# Substitutions in a nanobody against a DUF7878 domain-containing protein

The target is a DUF7878 domain-containing protein from Enterobacteriaceae, which may be one domain of a longer chain: MERIPGKCEMIIHYKNLSLGALSEGPQLLAEVEGELIISIRGESIFSEKGILLLEFAKEVSSWLSSDNDVFLYESMDFEDSPIIFFQKQPNGLWLIGSAWDRKTYPDIMSDVLKEACKSFINELVDDLKSYGLDCKCYLQSL
The binder is a nanobody, and its starting sequence is: DVQLVESGGGLVQPGGSLRLSCAASESGYLSGRSAWYRQGPGEQRELVAVIYRRGSTKYADSVKGRFTISRDNAKNMVYLLMSNLRPEDTAVYYCNRYDREPWGQGTQVTVSS

Computed backbone of the complex, before any changes:
Amino acid sequence: MERIPGKCEMIIHYKNLSLGALSEGPQLLAEVEGELIISIRGESIFSEKGILLLEFAKEVSSWLSSDNDVFLYESMDFEDSPIIFFQKQPNGLWLIGSAWDRKTYPDIMSDVLKEACKSFINELVDDLKSYGLDCKCYLQSL
Amino acid sequence: DVQLVESGGGLVQPGGSLRLSCAASESGYLSGRSAWYRQGPGEQRELVAVIYRRGSTKYADSVKGRFTISRDNAKNMVYLLMSNLRPEDTAVYYCNRYDREPWGQGTQVTVSS
């Protein structure tokens, strides 16, 4: 069975960044919201408003640093979990999905996934810096 | 910074009902996770009910089937409908997103025969 030719592109991005009260410490994780969007090969496979973007970034950065074969995003604002998961398969490709949708995406290369995650984190860091917020203390080193 | 205002408490006989209301000074503050807590005399504050962003709910075992948390996002209001009240439900009731600052004054519920 042939793989799809060309780049397998994954994008993790957000829009409509919304900031609540600017407070230090763990409370800031609850004050940074936005619509989180994950696209694979041009298809939006996840799109949800009201995601705690800094909370998500914190969890992704921790997973990136750990080199773990499983990522499960659980949010304090949502009961159903995992909202987003990544799972490395025996063939070395990653399965991506959500508890909110039966469809999964099993053919994502590790470097594509990790670069999408890093790009999202860097974009959020830059956005928050433009509001005068230094959020690096919540994030693992990339 | 954000102010939380609870209302609707009062004195009621066992078996009675009350509807508590919660407002926040910041628009959208209660649109994610919102919860009711209560604190009886000499007791620690305990979680009573939670409503999550997508509307699912959870309840403490002691109030399941008697209490209902709900939310009206257009009005920035969270509610707790309390039915079949018992003396052990006597407490000051608070709303919040999480078990941490800021806290409102709370609203007293007293259930006595």
Residues are numbered sequentially along each chain. Every structure and every verdict below comes from computation; nobody has measured whether any of these variants binds.

1. In the starting design, the binder's Tyr98 packs against the target's Ala30 and Met76 and hydrogen-bonds to its Asp77. What happens with the substitution tyrosine 98 to leucine, which keeps a sizeable nonpolar side chain but gives up the ring and the hydroxyl? The variant outperforms the starting design in silico and becomes the running best. Leu98 now packs against the target's Pro26, Gln27 and Met76, while the binder's Arg97 trades a salt bridge with Glu31 for one with Asp77. Leucine's nonpolar character probably suits Pro26 and Met76, though the lost hydrogen bond should count against it.

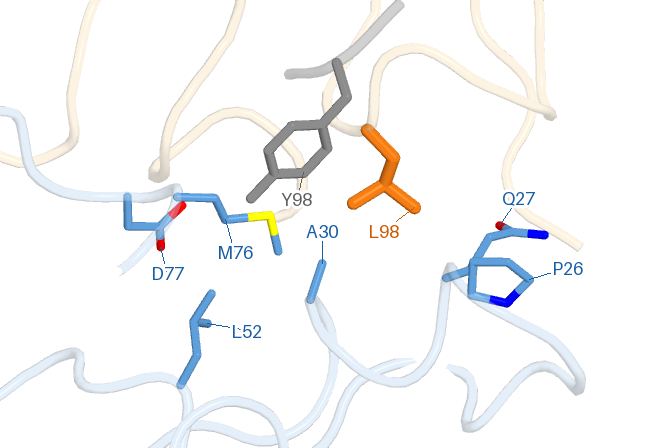
Tyrosine 98 to leucine near the target's Pro26, Gln27, Ala30 and Met76, with the old side chain gray, the new one orange and the target's residues blue. The close-ups each come from a single predicted structure, whose polar contacts are dashed; the description keeps to bonds found in a majority of the models.

2. The binder's Tyr52 packs on the target's Asp77, Phe78 and Glu79. Its Arg54 forms a salt bridge with Glu48 and packs on Phe78 and Trp100. Can the interface take tyrosine 52 to glutamine together with arginine 54 to leucine? Predicted affinity is far lower, and the running best stays as it was. The model no longer places either new side chain reliably, so there are no new contacts to read. The pair removes an aromatic ring and a positive charge at once, which may explain the drop, but the two effects cannot be separated.

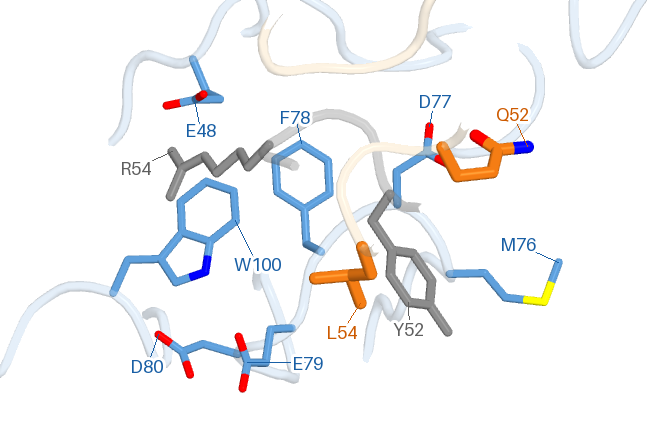
Tyrosine 52 to glutamine and arginine 54 to leucine, near the target's Glu48, Phe78, Glu79 and Trp100.

3. The binder's Tyr29 makes only slight contact with the target's Gln27. Would a long, positively charged side chain do more there, through tyrosine 29 to arginine? It does: the variant outperforms the running best in silico and replaces it. Arg29 forms a salt bridge with the target's Glu33, hydrogen-bonds to Ser18 and to the backbone of Leu19, and packs on all three residues. Some packing by the binder's Glu26 and Arg97 is lost. The likely gain is the pairing of opposite charges with Glu33.

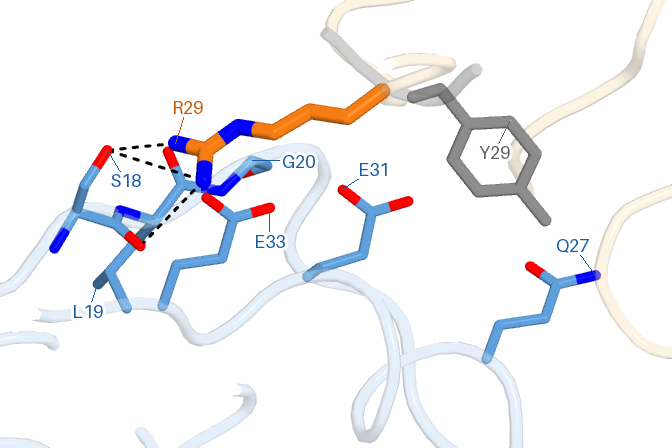
Tyrosine 29 to arginine, near the target's Ser18, Leu19 and Glu33.

4. The binder's Gly32 has no side chain and comes only lightly into contact with the target's Asp77. Is there room, and a use, for an acidic group in glycine 32 to glutamate? In silico the variant underperforms by a wide margin, and the running best is kept. Glu32 has no dependable position in the model. A plausible reason is that it brings a negative charge close to Asp77, which is also negative.

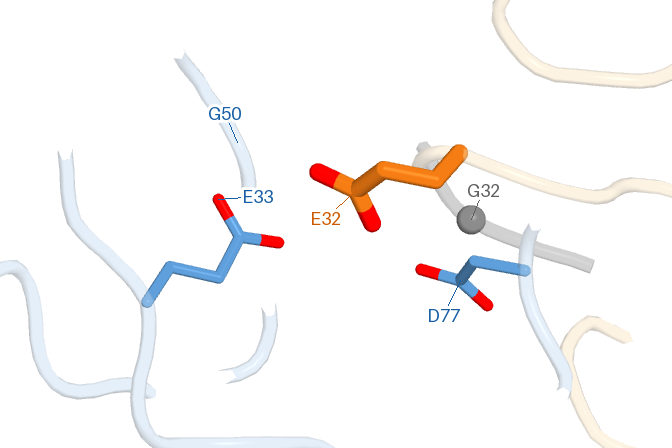
Glycine 32 to glutamate, near the target's Glu33, Gly50 and Asp77.

5. Arg29, now part of the running best, holds the target's Ser18, Leu19 and Glu33, while the binder's Lys58 packs on Glu79 and forms a salt bridge with it. What if arginine 29 becomes methionine while lysine 58 becomes arginine? Predicted affinity falls far below that of the running best, which remains in place. Met29 makes no lasting contact with the target, whereas Arg58 keeps both of Lys58's interactions with Glu79. The contacts therefore point towards the lost charge at position 29, but with two substitutions made together this is only a suggestion.

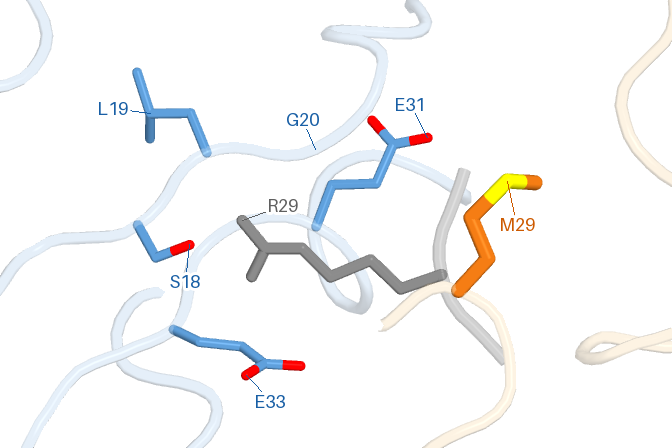
Arginine 29 to methionine, near the target's Ser18, Leu19 and Glu33.

6. Could an aromatic ring stand in for that same Arg29, with its salt bridge to the target's Glu33 and its hydrogen bonds to Ser18 and Leu19? The only substitution here is arginine 29 to phenylalanine. The variant underperforms in silico, though less severely than the previous one, and is not carried forward. Phe29 settles into no stable contact with the target. Phenylalanine has neither charge nor hydrogen-bonding groups to offer Glu33 and Ser18, which probably accounts for the loss.

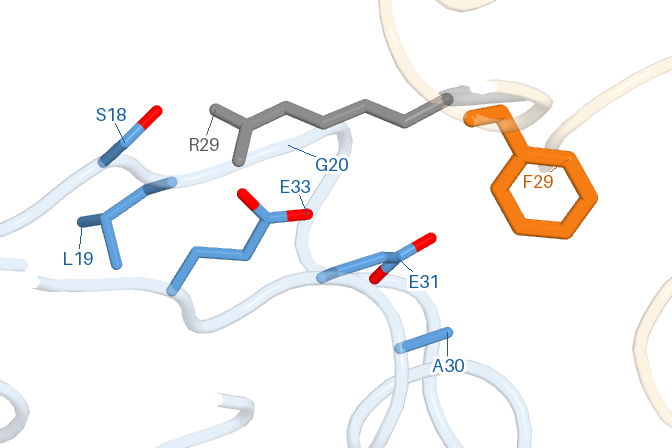
Arginine 29 to phenylalanine, near the target's Ser18, Leu19, Glu31 and Glu33.

7. The binder's Arg53 is heavily engaged: it has salt bridges with the target's Glu33 and Asp77, a side-chain hydrogen bond to the backbone of Gly50, a backbone-to-backbone hydrogen bond with Asp77, and packing on Gly50, Asp77 and Phe78. How much survives arginine 53 to isoleucine? Very little, it seems: predicted affinity is far lower, and the running best does not change. The model gives no trustworthy placement for Ile53. A nonpolar side chain cannot pair with Glu33 or Asp77, which is the likeliest cause.

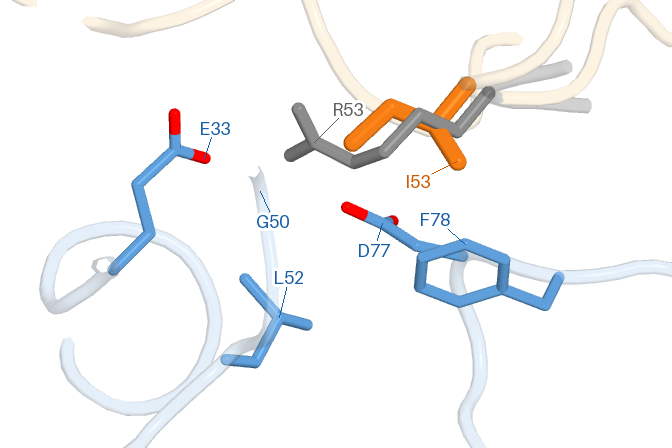
Arginine 53 to isoleucine, near the target's Glu33, Gly50, Asp77 and Phe78.

8. Gly28 of the binder only grazes the target's Ala21 and Glu31, while Tyr52 packs on Asp77, Phe78 and Glu79. What follows from glycine 28 to asparagine combined with tyrosine 52 to threonine? The variant falls far short of the running best in silico and is dropped. Neither new side chain is placed with confidence. Threonine is smaller than tyrosine and has no ring to lay against Phe78, which may matter here, but the share owed to Asn28 is unknown.

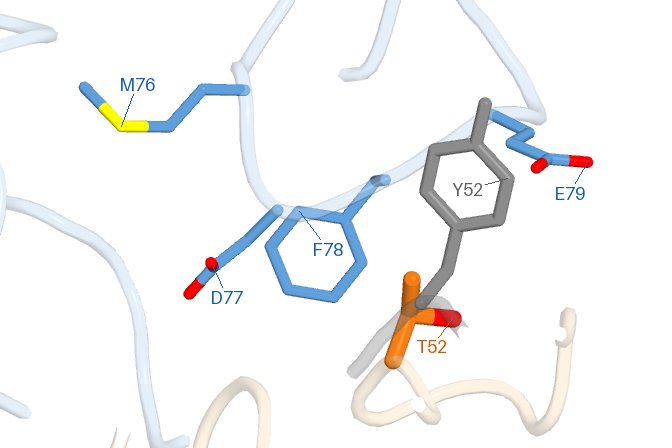
Tyrosine 52 to threonine, near the target's Asp77, Phe78 and Glu79.

9. Does a positive charge at position 52, close to the target's Asp77 and Glu79, make up for losing the tyrosine ring? This variant combines tyrosine 52 to arginine with arginine 29 to phenylalanine, so it also gives up Arg29's links to Ser18, Leu19 and Glu33. Predicted affinity is far lower, and the running best holds. No reliable contacts can be read for either residue. Phenylalanine 29 alone costs less than this, so Arg52 probably adds to the harm, perhaps because its charge does not replace the aromatic packing on Phe78.

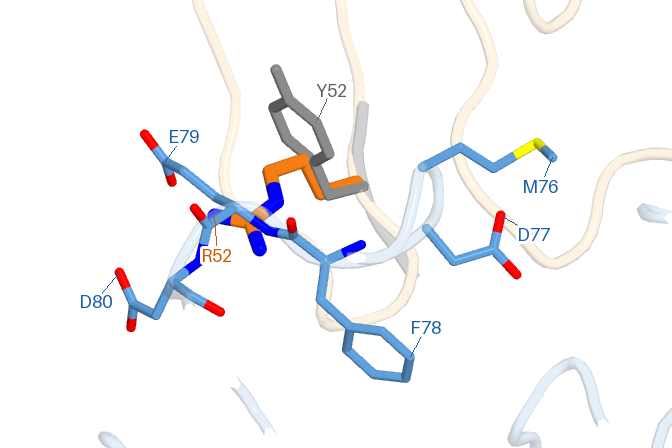
Tyrosine 52 to arginine, laid onto the earlier design's pose, near the target's Asp77, Phe78 and Glu79.

10. The binder's Arg33 packs on the target's Met76, and its backbone hydrogen-bonds to Asp77. Arg54 now packs on Phe78 and Trp100. Are two uncharged replacements, arginine 33 to tyrosine and arginine 54 to valine, tolerated together? The variant underperforms by a large margin in silico, leaving the running best in place. Neither replacement has a credible position in the model. Two positive charges disappear from a surface that includes the target's Asp77 and Glu48, a possible reason, but nothing here divides the blame.

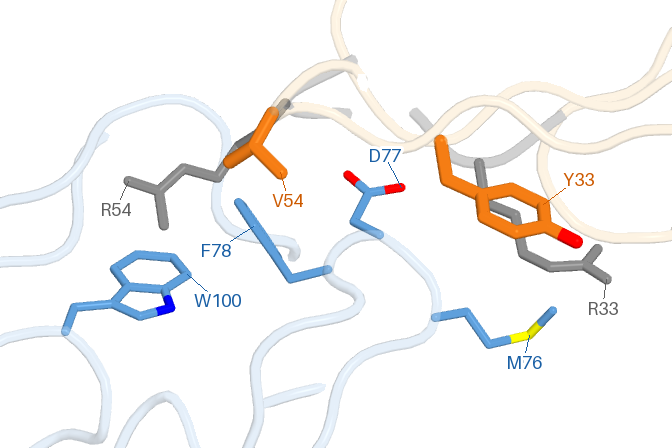
Arginine 33 to tyrosine and arginine 54 to valine, near the target's Met76, Asp77, Phe78 and Trp100.

11. What if only Arg33 changes, and to something small and polar, arginine 33 to serine? Predicted affinity is lower, and the running best is retained. Yet Ser33 looks well connected: its side chain hydrogen-bonds to the backbone of the target's Met76 and Asp77, its own backbone still hydrogen-bonds to Asp77, and it packs on Asp77. Packing on Met76 is gone, as is Leu98's packing on Gln27. These contacts do not clearly explain the result; the loss of a positive charge beside Asp77 is one possibility.

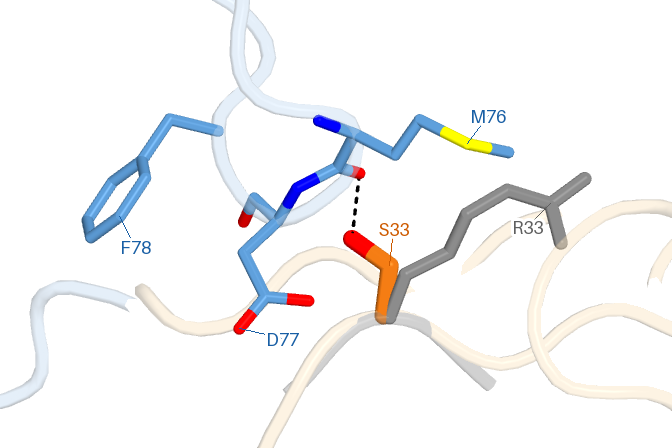
Arginine 33 to serine, near the target's Met76, Asp77 and Phe78.

12. The binder's Ser34 has no lasting contact with the target, and Leu98 packs on Pro26, Gln27 and Met76. Does it help to change serine 34 to alanine while turning leucine 98 back to tyrosine? The variant outperforms the running best in silico and takes its place. Tyr98 regains its packing on the target's Ala30 and Met76 and its hydrogen bond to Asp77, and the binder's Arg100 gains a side-chain hydrogen bond to the backbone of Pro26. Ala34 still touches nothing steadily. Which substitution helps is unresolved, since leucine was favored at position 98 earlier, when residue 29 was still tyrosine.

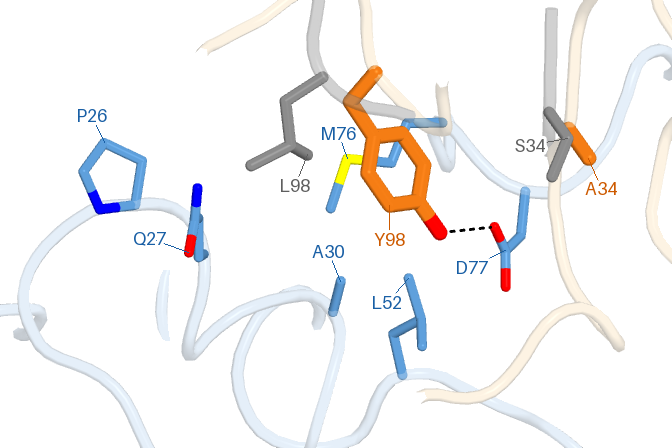
Serine 34 to alanine and leucine 98 to tyrosine, near the target's Pro26, Gln27, Ala30, Met76 and Asp77.

13. Ser31 of the binder lies at the edge of contact with the target's Glu33, and Tyr52 still covers Asp77, Phe78 and Glu79. How does the interface respond to serine 31 to aspartate with tyrosine 52 to isoleucine? Poorly: predicted affinity drops far below the running best, which is unchanged. Neither side chain is modelled with confidence. Aspartate would sit near a residue of like charge, and isoleucine lacks an aromatic ring; either could contribute, and the variant cannot say which.

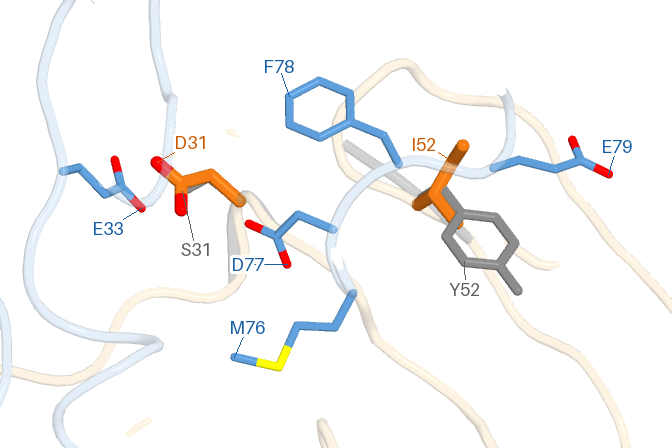
Serine 31 to aspartate and tyrosine 52 to isoleucine, laid onto the earlier design's pose, near the target's Glu33, Asp77, Phe78 and Glu79.

14. Isoleucine fails badly in place of Arg53 in the predictions. Would a larger, aromatic side chain recover enough of the packing, through arginine 53 to tyrosine? The variant still underperforms in silico, if less drastically, and the running best stands. Tyr53 packs on the target's Lys49, Gly50, Asp77 and Phe78 and keeps the backbone-to-backbone hydrogen bond with Asp77. Missing are the salt bridges with Glu33 and Asp77 and the side-chain hydrogen bond to Gly50. Packing alone apparently does not make up for the lost charge.

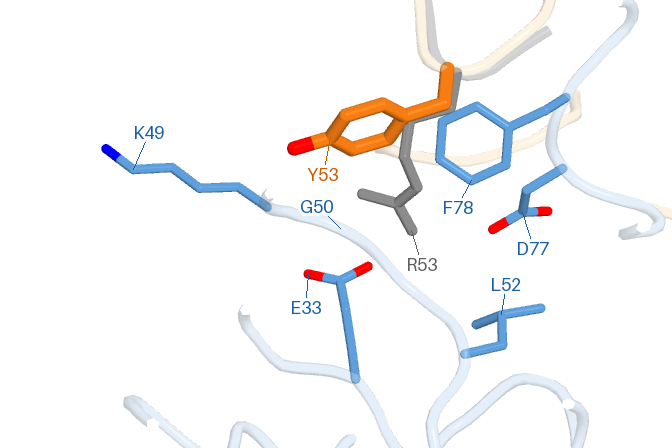
Arginine 53 to tyrosine, near the target's Glu33, Lys49, Gly50, Asp77 and Phe78.

15. The side chain of the binder's Ser27 hydrogen-bonds to the backbone of the target's Ala21. Does one extra methyl group matter in serine 27 to threonine? Hardly: predicted affinity is about the same, and the running best is kept. Thr27 loses the hydrogen bond and only skims Gly20 and Ala21. That bond therefore seems to contribute little to the prediction.

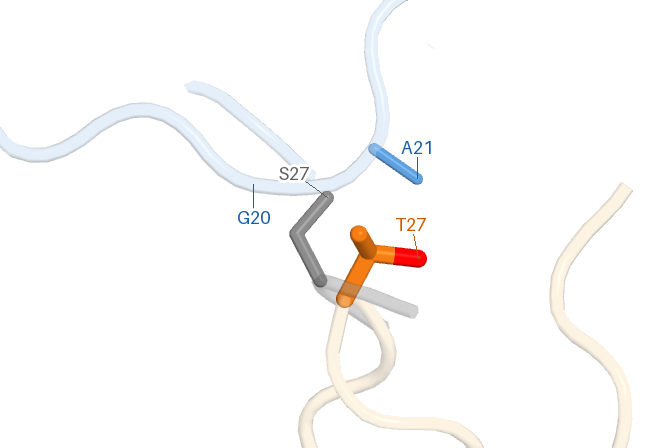
Serine 27 to threonine, near the target's Gly20 and Ala21.

16. With threonine neutral at position 27, what about a bulky ring there, serine 27 to phenylalanine, alongside tyrosine 52 to serine? Ser27 contributes its hydrogen bond to Ala21, and Tyr52 its packing on Asp77, Phe78 and Glu79. The variant is far weaker in silico, and the running best survives. Neither new residue has a dependable placement. Serine is too small to replace tyrosine's packing, a likely factor, but Phe27 may also do harm.

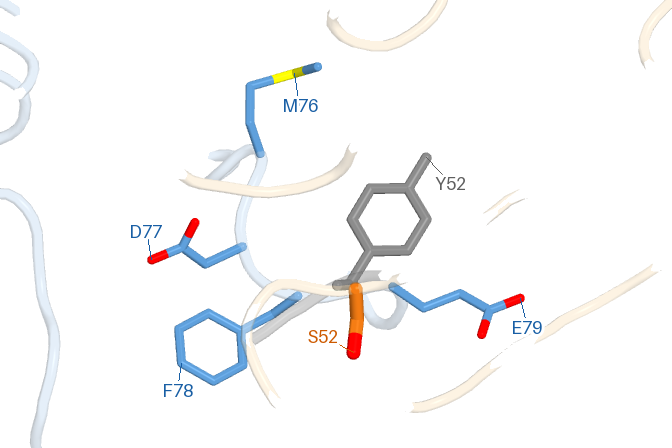
Tyrosine 52 to serine, near the target's Asp77, Phe78 and Glu79.

The overall best is the variant from paragraph 12. It differs from the starting design by tyrosine 29 to arginine and serine 34 to alanine, with tyrosine again at position 98, and its predicted affinity is far higher than the start's. Its modelled interface deserves moderate confidence. The sequence is: DVQLVESGGGLVQPGGSLRLSCAASESGRLSGRAAWYRQGPGEQRELVAVIYRRGSTKYADSVKGRFTISRDNAKNMVYLLMSNLRPEDTAVYYCNRYDREPWGQGTQVTVSS

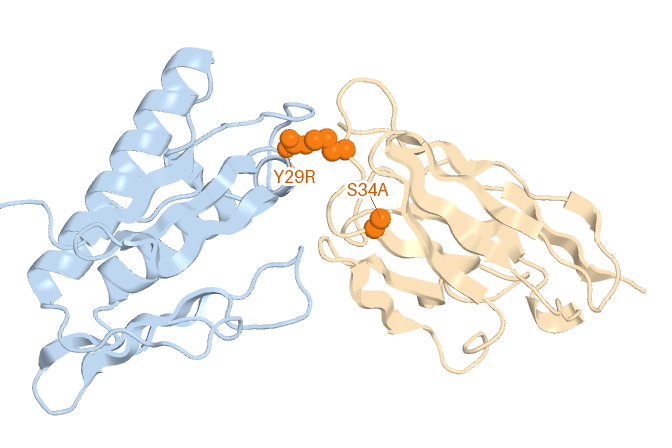
The whole final complex, with the target pale blue, the binder pale orange and the side chains that differ from the start shown as orange spheres.

What does this target want from a binder? The predictions favor positive charge facing its acidic residues. Arginine at 29, paired with the target's Glu33, is preferred to tyrosine and phenylalanine, and arginine at 53, paired with Glu33 and Asp77, to isoleucine and tyrosine. Arginine at 33 is preferred to serine, though the contacts explain that less well. Arginine at 54 and lysine at 58 also engage the target, but they were changed only alongside other residues, so their importance is less certain.

Position 52 appears to need tyrosine, packed on Asp77, Phe78 and Glu79. Glutamine, threonine, arginine, isoleucine and serine all accompany large predicted losses, though each arrived with a second substitution. Position 98 accepts tyrosine or leucine, and the better choice may depend on its neighbors. Position 27 tolerates serine or threonine.

The clearest thing to avoid is glutamate at 32, near Asp77. Aspartate at 31, near Glu33, is suspect for the same reason, though untested alone. It also seems unwise to trade a charged contact for packing alone, or to judge a variant by its number of hydrogen bonds, as serine 33 shows.